User: The target is the DUF7684 domain-containing protein from Burkholderiales: MSYSGKIVLFSASGYRPERDDVFLRDLLAARIELFCAVGVDAEKWEDALDWICIGEDELGEYVIVTTAHKDESLAEVVAFAEAFETRVPHSVQVVHR

The starting minibinder is: MESNSEAFEKLVEIIEKIVEEAKEKGIKVNTISIKLFNVETGKERTLAMDEAEAIKYLSKFPNISLKKISIEIRGKKLKQKVTIVVLQ

Predicted starting complex, target first:
């Protein structure tokens, strides 16, 4: 799966490690620059990816900017992601889970 | 009353001291977590990034207040996450 360097994750059902950690590790492997979580468990999604980046694997030095947006609409978070300055330009990709 | 530049400089000093104290204990601080709380809207954002990016991001806020900053350090083995809460 090809991921943009800017991901906005809209969580409809919440974060479940057994289902979602493979997806989060795929984002780290793709070396994306920005991850923004909105919806159910947004803070848990942000915290989970942040700790995955911190982990003890050989890629533990690469840090994705992770954000959680409490009480914001998807459109507001997409606008935030579009305006966020990254090392290189990226289009925003919305992922629904 | 502190100026915005003076408040930012103090915040950088706090971050640098936390990172150095952890290093003296053999602990690496990988990310700085910033919680932004908008008092008027009640909206809350959490952002986690490395130290250099966190400082760059914080430098963009003209009205940082040090009155309501809380710092939370969470360790996992030899790595830590530092949380800074900034009220806007």
């Amino acid at each position: 799966m090809s991921y943009s360097g800017k991901i906005v994750l809209f969580s409809a059902s919440g974060y479940r490690p057994e289902r979602d950690d493979v997806f989060l590790r795929d984002l780290l492997a793709a070396r994306i620059e920005l991850f923004c979580a909105v919806g159910v468990d947004a803070e848990k999604w942000e915290d989970a990816l942040d700790w995955i980046c911190i982990g003890e694997d050989e890629l533990g030095e690469y840090v994705i900017v992770t954000t959680a947006h409490k009480d914001e609409s998807l459109a507001e978070v997409v606008a935030f992601a579009e305006a966020f300055e990254t090392r290189v330009p990226h289009s925003v990709q919305v992922v629904h889970r | 009353m502190e100026s915005n530049s003076e408040a930012f400089e103090k915040l950088v000093e706090i971050i640098e001291k936390i990172v150095e104290e952890a290093k003296e204990k053999g602990i690496k601080v990988n990310t700085i977590s910033i919680k932004l709380f908008n008092v008027e809207t009640g909206k809350e954002r959490t952002l986690a990034m490395d130290e250099a990016e966190a400082i760059k991001y914080l430098s963009k806020f003209p009205n940082i207040s040090l009155k309501k900053i809380s710092i939370e350090i969470r360790g996992k083995k030899l790595k830590q996450k530092v949380t800074i809460v900034v009220l806007q």

Expert: Every structure and every effect on binding here is computed rather than measured, a call based on how the modelled interface is judged.

User: The first trial gives the binder threonine in place of Asn30, aspartate in place of Met49 and glutamine in place of Lys79. Harmful or helpful?

Expert: Very harmful, the predictions suggest, and no reliable complex emerges. Originally Asn30 and Lys79 touch target Ile54 and hydrogen-bond to the nearby backbone, while Met49 lies against target Val65. A charge beside that valine may be costly, but the edits cannot be separated. The starting design remains the incumbent.

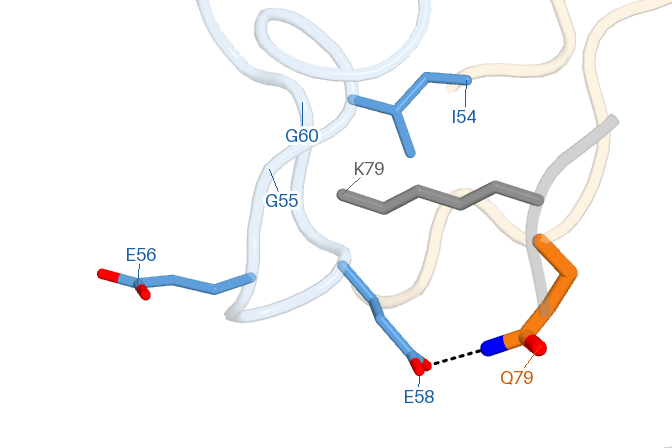
Glutamine in place of Lys79 near target Ile54 and Gly55, with the old side chain gray, the new one orange and target residues blue. Dashes in these pictures mark polar contacts in a single prediction; only those that persist from model to model count as bonds in the text.

User: True or false: tyrosine in place of Glu44, with phenylalanine in place of Tyr57, would favor binding.

Expert: False; predicted binding is much weaker. Tyr44 keeps the backbone hydrogen bond to target Lys70 and removes a like-charge pairing with target Glu43, and Phe57 still meets target Phe84. Binder Asn30 loses its bond to the target's Gly60 backbone, but that hardly explains so large a drop.

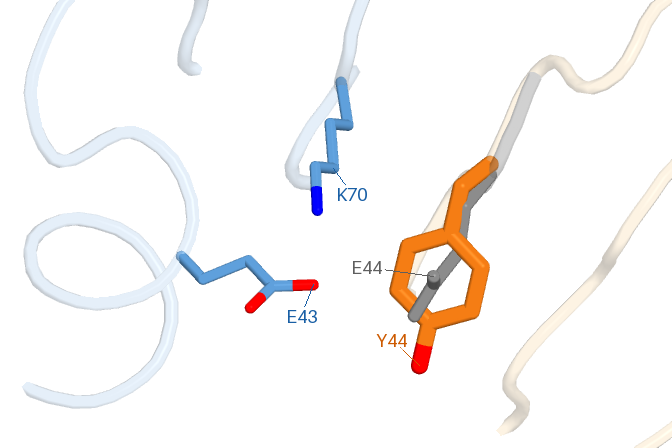
Tyrosine in place of Glu44, beside target Glu43 and Lys70.

User: Do arginine in place of Ser33, isoleucine in place of Thr46 and serine in place of Ala48 compromise recognition?

Expert: No, predicted recognition improves, and this becomes the incumbent. Ser33, on the first strand, had no lasting contact, whereas arginine forms salt bridges with Glu43, Glu46 and Asp47 on an acidic target helix. On the second strand, Ile46 adds packing against target Glu43 and Ser48 a hydrogen bond to target Glu46, both keeping their backbone pairing with the target's strand. Any of these could contribute.

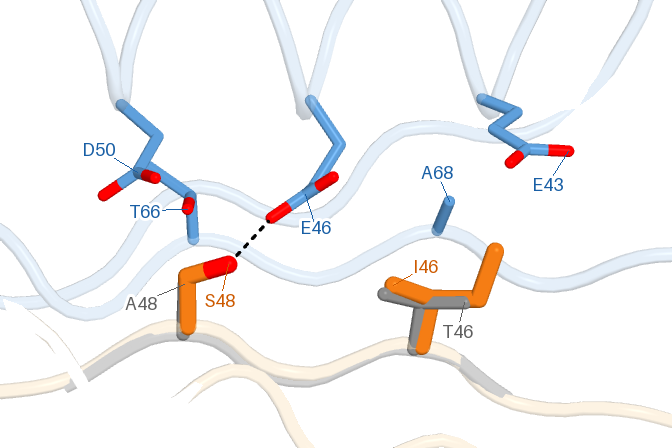
Serine in place of Ala48 and isoleucine in place of Thr46, with target Glu43, Glu46, Asp50, Thr66 and Ala68.

User: Is the variant with valine in place of Leu47 and proline in place of Lys79 a stronger binder?

Expert: Yes, it is predicted to be stronger, and both edits carry forward. Valine rests on target Thr67 as leucine did, and loop position 79 has no persistent contact in either design. The contacts do not explain the gain, though valine's preference for strands and proline's rigidity might steady the binder.

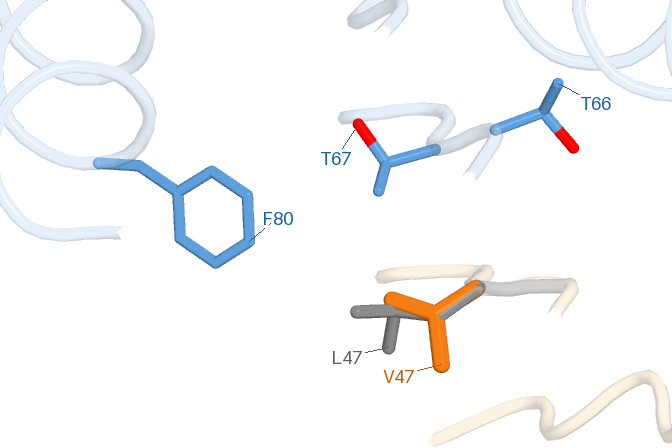
Valine in place of Leu47, near target Thr66, Thr67 and Phe80.

User: Predict the outcome of leucine in place of Lys35, valine in place of Gly42 and lysine in place of Glu44.

Expert: Complex formation is predicted to be strongly disfavored. Lys44 turns repulsion from target Glu43 into a salt bridge, but the binder loses its bridges to that glutamate from positions 35 and 33, and Arg74 loses one to target Asp50. Position 42 only grazes target Asp71 either way. The losses may outweigh the repair.

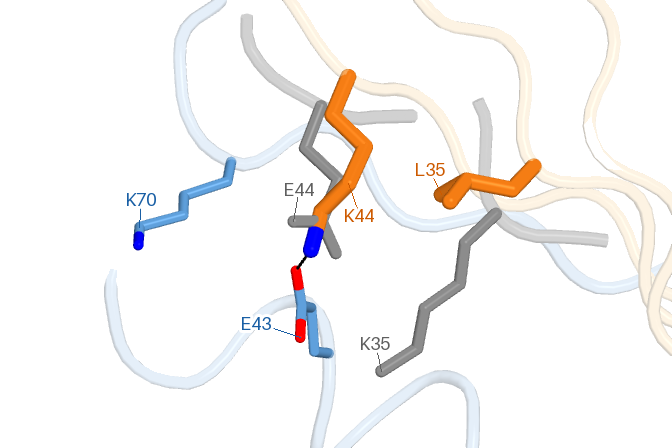
Lysine in place of Glu44 and leucine in place of Lys35, with target Glu43 and Lys70.

User: Are aspartate in place of Ser48, tryptophan in place of Lys56 and arginine in place of Lys76 harmful or helpful?

Expert: Very harmful, apparently, with no dependable complex predicted. Ser48 sits against target Glu46 and Asp50, where another carboxylate would probably be repelled. Tryptophan also cannot reproduce Lys56's salt bridge to target Glu85. Lys76 had only glancing contacts.

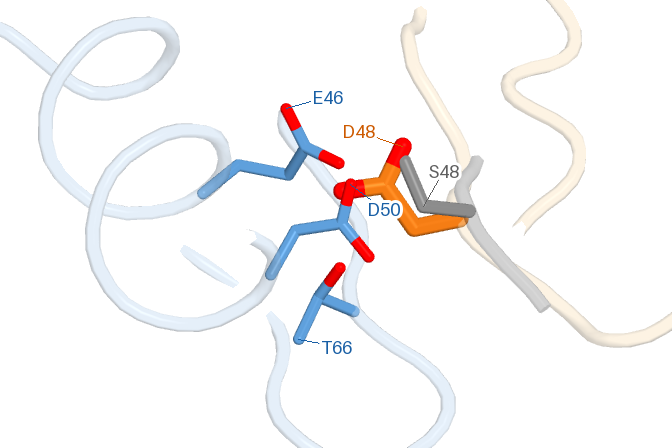
Aspartate in place of Ser48, overlaid on the earlier design's pose near target Glu46, Asp50 and Thr66.

User: True or false: glutamate in place of Asn30, lysine in place of Arg33 and valine in place of Arg45 would favor binding.

Expert: False; the predictions strongly disfavor it. Arg45 lies against target His69 and Phe80 and pairs with Glu72, while the shorter valine only skims that region. Lys33 bridges target Glu46 and Asp47 but misses Glu43, and Glu30 still touches target Ile54. Losing the arginines' reach is a plausible cause.

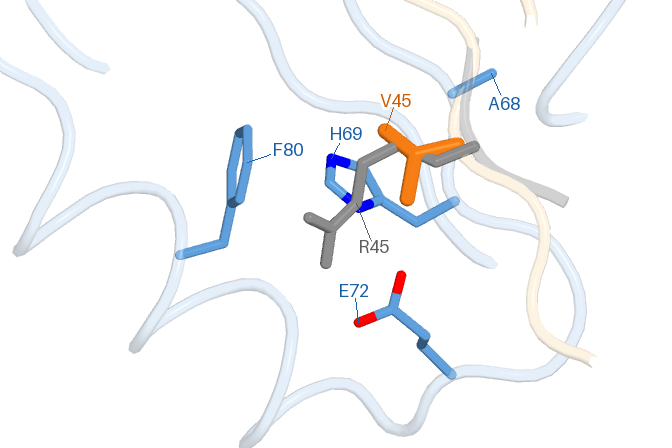
Valine in place of Arg45, with target Ala68, His69, Glu72 and Phe80.

User: Do methionine in place of Asn30, glutamine in place of Glu53 and glycine in place of Leu78 compromise recognition?

Expert: No, modelled recognition improves, making this the incumbent. Met30 keeps the contact with target Ile54 and extends to Glu61. Gln53, on a binder helix, brushes target Val65, and loop position 78 stays clear of the target. Binder Lys76 also gains a hydrogen bond to the target's Asp57 backbone. Added packing and one less negative charge may both help.

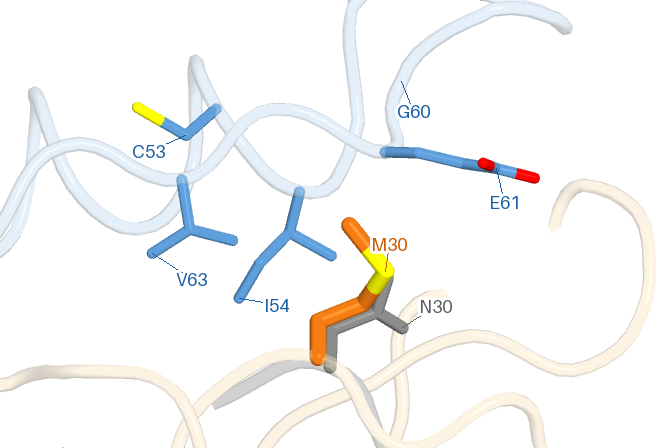
Methionine in place of Asn30, with target Ile54, Gly60, Glu61 and Val63.

User: Is the variant with asparagine in place of Arg74, threonine in place of Gly75 and asparagine in place of Lys76 a stronger binder?

Expert: No, it is expected to be far weaker. Arg74, on the third strand, bridges target Asp47 and Asp50 and leans on Trp51 and Ile54; asparagine keeps only a hydrogen bond to Asp50 and the Trp51 contact. Asn76 loses the bonds to the target's backbone, and position 75 remains marginal. Short, neutral side chains seem poorly suited here.

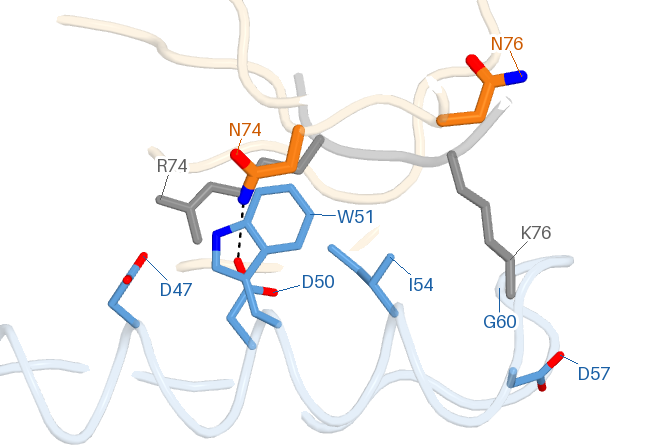
Asparagines in place of Arg74 and Lys76, with target Asp47, Asp50, Trp51, Ile54 and Asp57.

User: Predict the outcome of leucine in place of Met30 and lysine in place of Arg33.

Expert: Complex formation is predicted to suffer greatly. Leu30 still touches target Ile54 but trades Glu61 for Gly60, and Lys33 again misses target Glu43. Binder Lys28 and Lys35 also lose their bridges to target Glu61 and Glu43, respectively. Arginine's broad charged tip may span the acidic cluster better, though lysine is not tested alone.

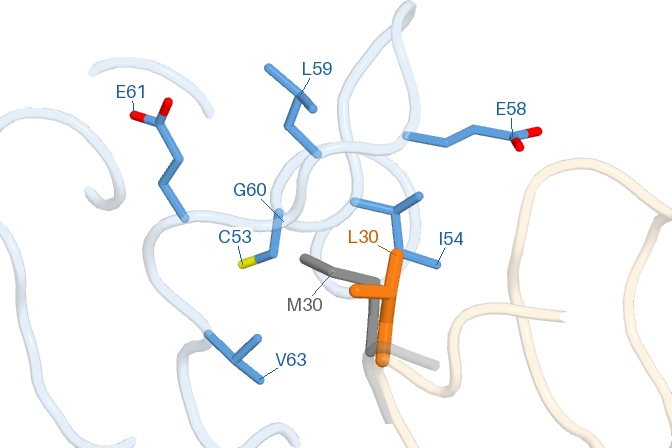
Leucine in place of Met30, with target Ile54, Gly60 and Glu61.

User: Are serine in place of Arg45, alanine in place of Lys76 and isoleucine in place of Thr83 harmful or helpful?

Expert: Harmful, according to the predictions. Ser45 gives up the salt bridge to target Glu72 and the packing on Phe80, Ala76 loses the hydrogen bonds to the target's Ile54 and Asp57 backbone, and Ile83 loses a faint touch on target Trp51. Binder Gln53 gains contacts with target Val63 and Val65, seemingly too little to compensate.

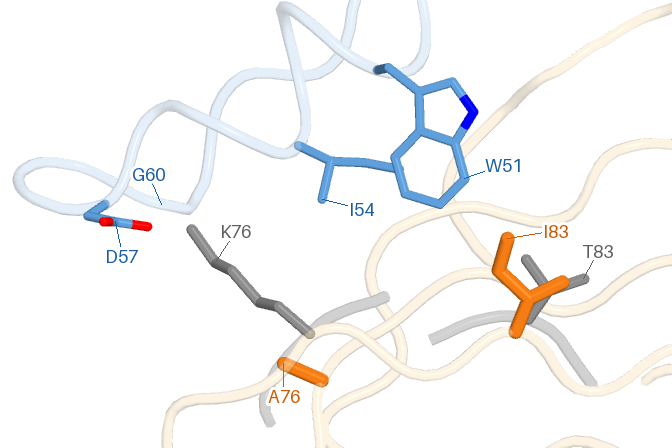
Alanine in place of Lys76 and isoleucine in place of Thr83, with target Trp51, Ile54 and Asp57.

User: True or false: glutamine in place of Lys43, with alanine in place of Arg74, would favor binding.

Expert: False; computed binding is far poorer. Gln43 hydrogen-bonds to the target's Asp71 backbone but forfeits the salt bridge to Glu76. Ala74 loses arginine's bridges and packing, and binder Arg33 shifts from target Glu43 to Asp50. Removing positive charge from this acidic interface probably hurts.

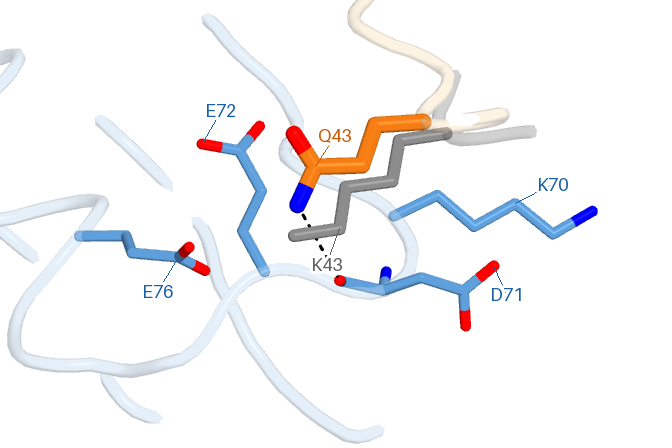
Glutamine in place of Lys43, with target Asp71, Glu72 and Glu76.

User: Do lysine in place of Arg45, aspartate in place of Ser48 and arginine in place of Met49 compromise recognition?

Expert: Yes, severely in the predictions, which yield no trustworthy arrangement. Lys45 preserves the charge that pairs with target Glu72, but Asp48 would again face acids, and Arg49 would bring charge to where methionine meets target Val65 and Phe84. Either mismatch could be responsible.

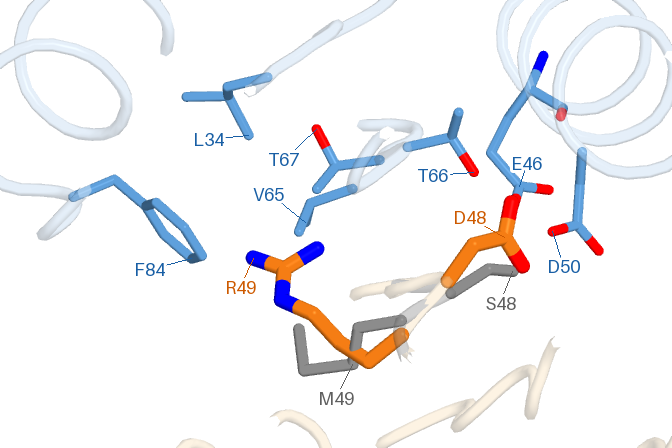
Aspartate in place of Ser48 and arginine in place of Met49, overlaid on the earlier pose near target Glu46, Asp50, Val65 and Phe84.

User: Is the variant with leucine in place of Arg33, threonine in place of Glu44 and proline in place of Arg45 a stronger binder?

Expert: No, it is predicted to be much weaker, with no convincing docked structure. Both arginines' salt bridges are necessarily gone. Proline may also distort the strand whose neighboring positions, 44 and 46, pair with the target's Lys70 and Ala68 backbone.

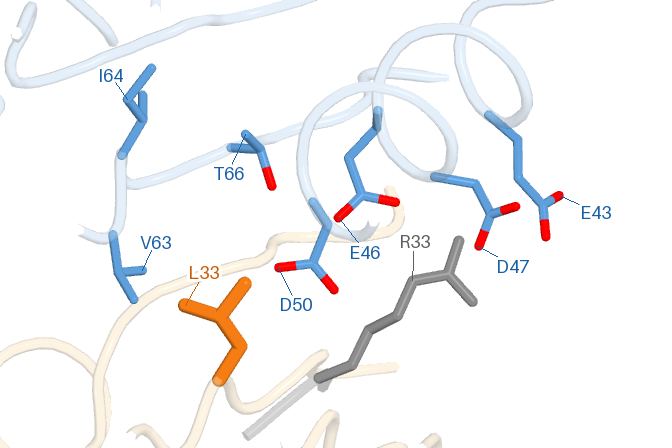
Leucine in place of Arg33, overlaid on the earlier pose near target Glu43, Glu46 and Asp47.

User: Predict the outcome of arginine in place of Ser48 and asparagine in place of Lys56.

Expert: The complex is predicted to be heavily disfavored. Arg48 exchanges serine's hydrogen bond for salt bridges with target Glu46, Asp47 and Asp50, but Asn56 loses the bridge to target Glu85, and binder Lys28 and Met30 lose hold of target Glu61. Those losses may dominate, or arginine may crowd a region already served by binder Arg33 and Arg74.

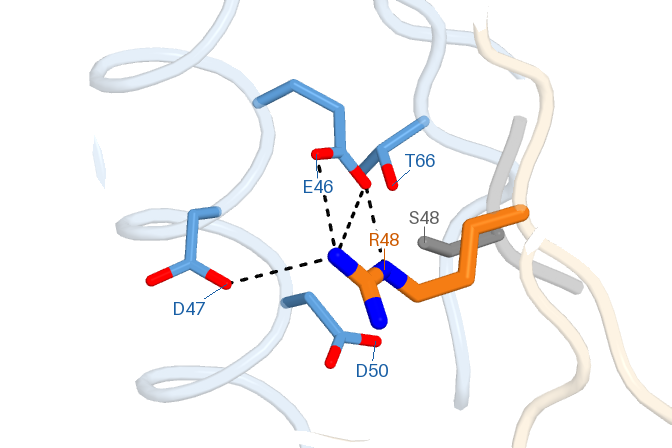
Arginine in place of Ser48, with target Glu46, Asp47 and Asp50.

User: Are tyrosine in place of Ile46, alanine in place of Arg74 and isoleucine in place of Thr83 harmful or helpful?

Expert: Very harmful, by the predictions. Ile46 nestles among target Glu43, Glu46 and Ala68; tyrosine keeps the backbone bond but packs only against Glu43. Neither Ala74 nor Ile83 holds a contact. A poorer fit at 46 may compound the loss of Arg74.

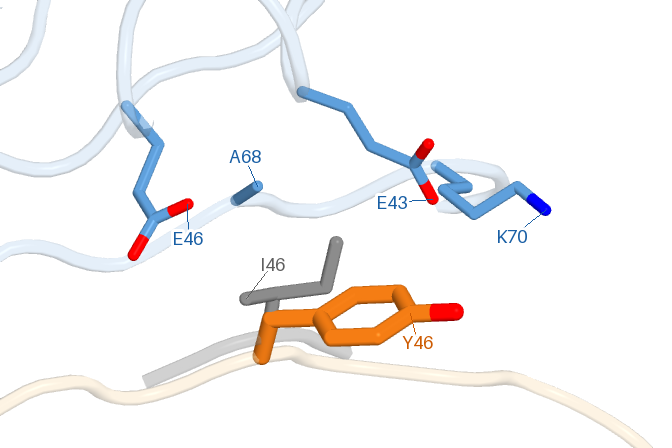
Tyrosine in place of Ile46, with target Glu43, Glu46 and Ala68.

User: True or false: lysine in place of Arg33, proline in place of Glu44 and tyrosine in place of Arg45 would favor binding.

Expert: False; predicted binding falls sharply, and the binder finds no credible placement. Proline lacks the backbone NH used in strand pairing, so it may disrupt position 44's pairing with target Lys70. Tyr45 cannot form a salt bridge with target Glu72, and Lys33 shortens another charged contact.

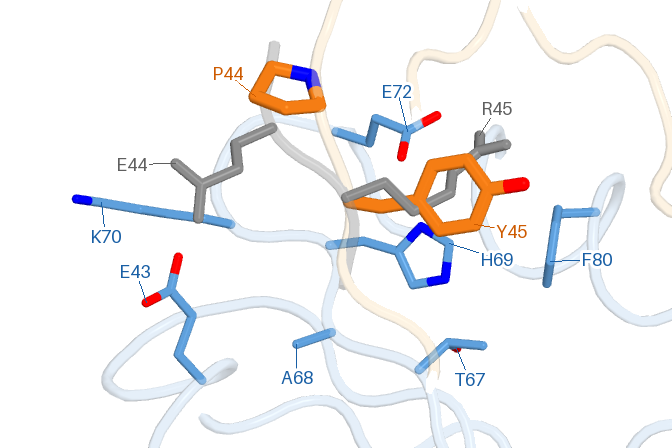
Tyrosine in place of Arg45 and proline in place of Glu44, with target His69, Lys70, Glu72 and Phe80.

User: Do threonine in place of Ile46, aspartate in place of Arg74 and alanine in place of Lys76 compromise recognition?

Expert: Yes, modelled recognition is badly compromised. Thr46 keeps its backbone bond to target Ala68 but none of isoleucine's packing, and Ala76 loses its hydrogen bonds. Asp74 touches only target Trp51 and is probably repelled by the aspartates that arginine paired with.

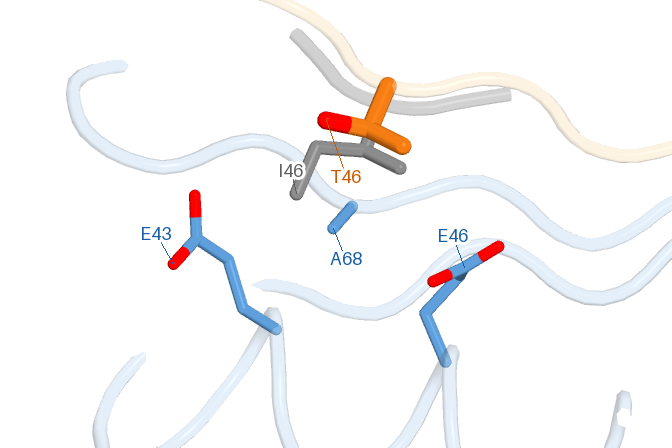
Threonine in place of Ile46, with target Glu43, Glu46 and Ala68.

User: Is the variant with histidine in place of Lys43, leucine in place of Gln53 and lysine in place of Arg74 a stronger binder?

Expert: No, it is predicted to be far weaker. Lys74 preserves arginine's salt bridges and packing, and Leu53 brushes target Val65 as glutamine did. His43 loses the bridge to target Glu76, however, and binder Lys28 loses its bridge to target Glu61. These losses may matter, but the contacts only partly explain the size of the drop.

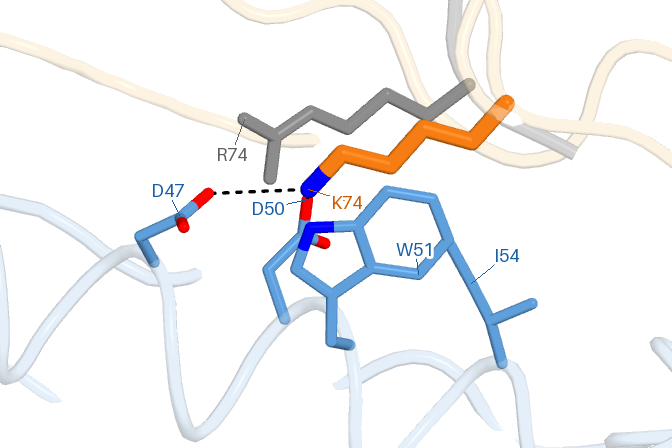
Lysine in place of Arg74, with target Asp47, Asp50, Trp51 and Ile54.

User: Which design is best overall, and what does this target want?

Expert: The incumbent from the eighth trial, predicted to bind far better than the start through a confidently modelled interface: MESNSEAFEKLVEIIEKIVEEAKEKGIKVMTIRIKLFNVETGKERIVSMDEAQAIKYLSKFPNISLKKISIEIRGKKGPQKVTIVVLQ

It carries Met30, Arg33, Ile46, Val47, Ser48, Gln53, Gly78 and Pro79.

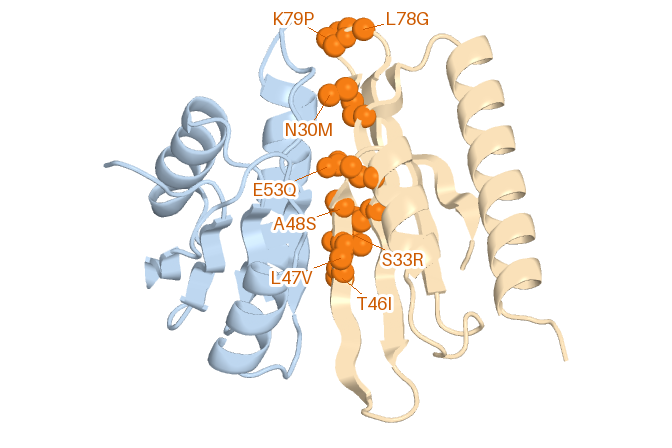
The final complex, with the target pale blue, the binder pale orange and side chains that differ from the start as orange spheres.

Since edits come in groups, single-position preferences are inferences. The predictions favor a binder strand whose positions 44, 46 and 48 pair with the backbone of target Lys70, Ala68 and Thr66. Along it, they favor isoleucine at 46 for packing, valine at 47, a small polar serine at 48, and hydrophobic methionine at 49 against target Val65 and Phe84.

Around that strand they favor long, positive side chains. Binder Arg33 and Arg74 cover the acidic helix from target Glu43 to Asp50, Arg45 reaches target Glu72 and Phe80, and lysines at 28, 35, 43, 56 and 60 meet target glutamates. Binder Met30 and Lys76 hold the region around target Ile54, while Thr31 hydrogen-bonds to target Asp50.

The predictions argue against proline in the pairing strand, acids at 48 or 74, charge at 49, and shortening or neutralizing the basic side chains. They also caution against gaining a salt bridge at the expense of existing ones.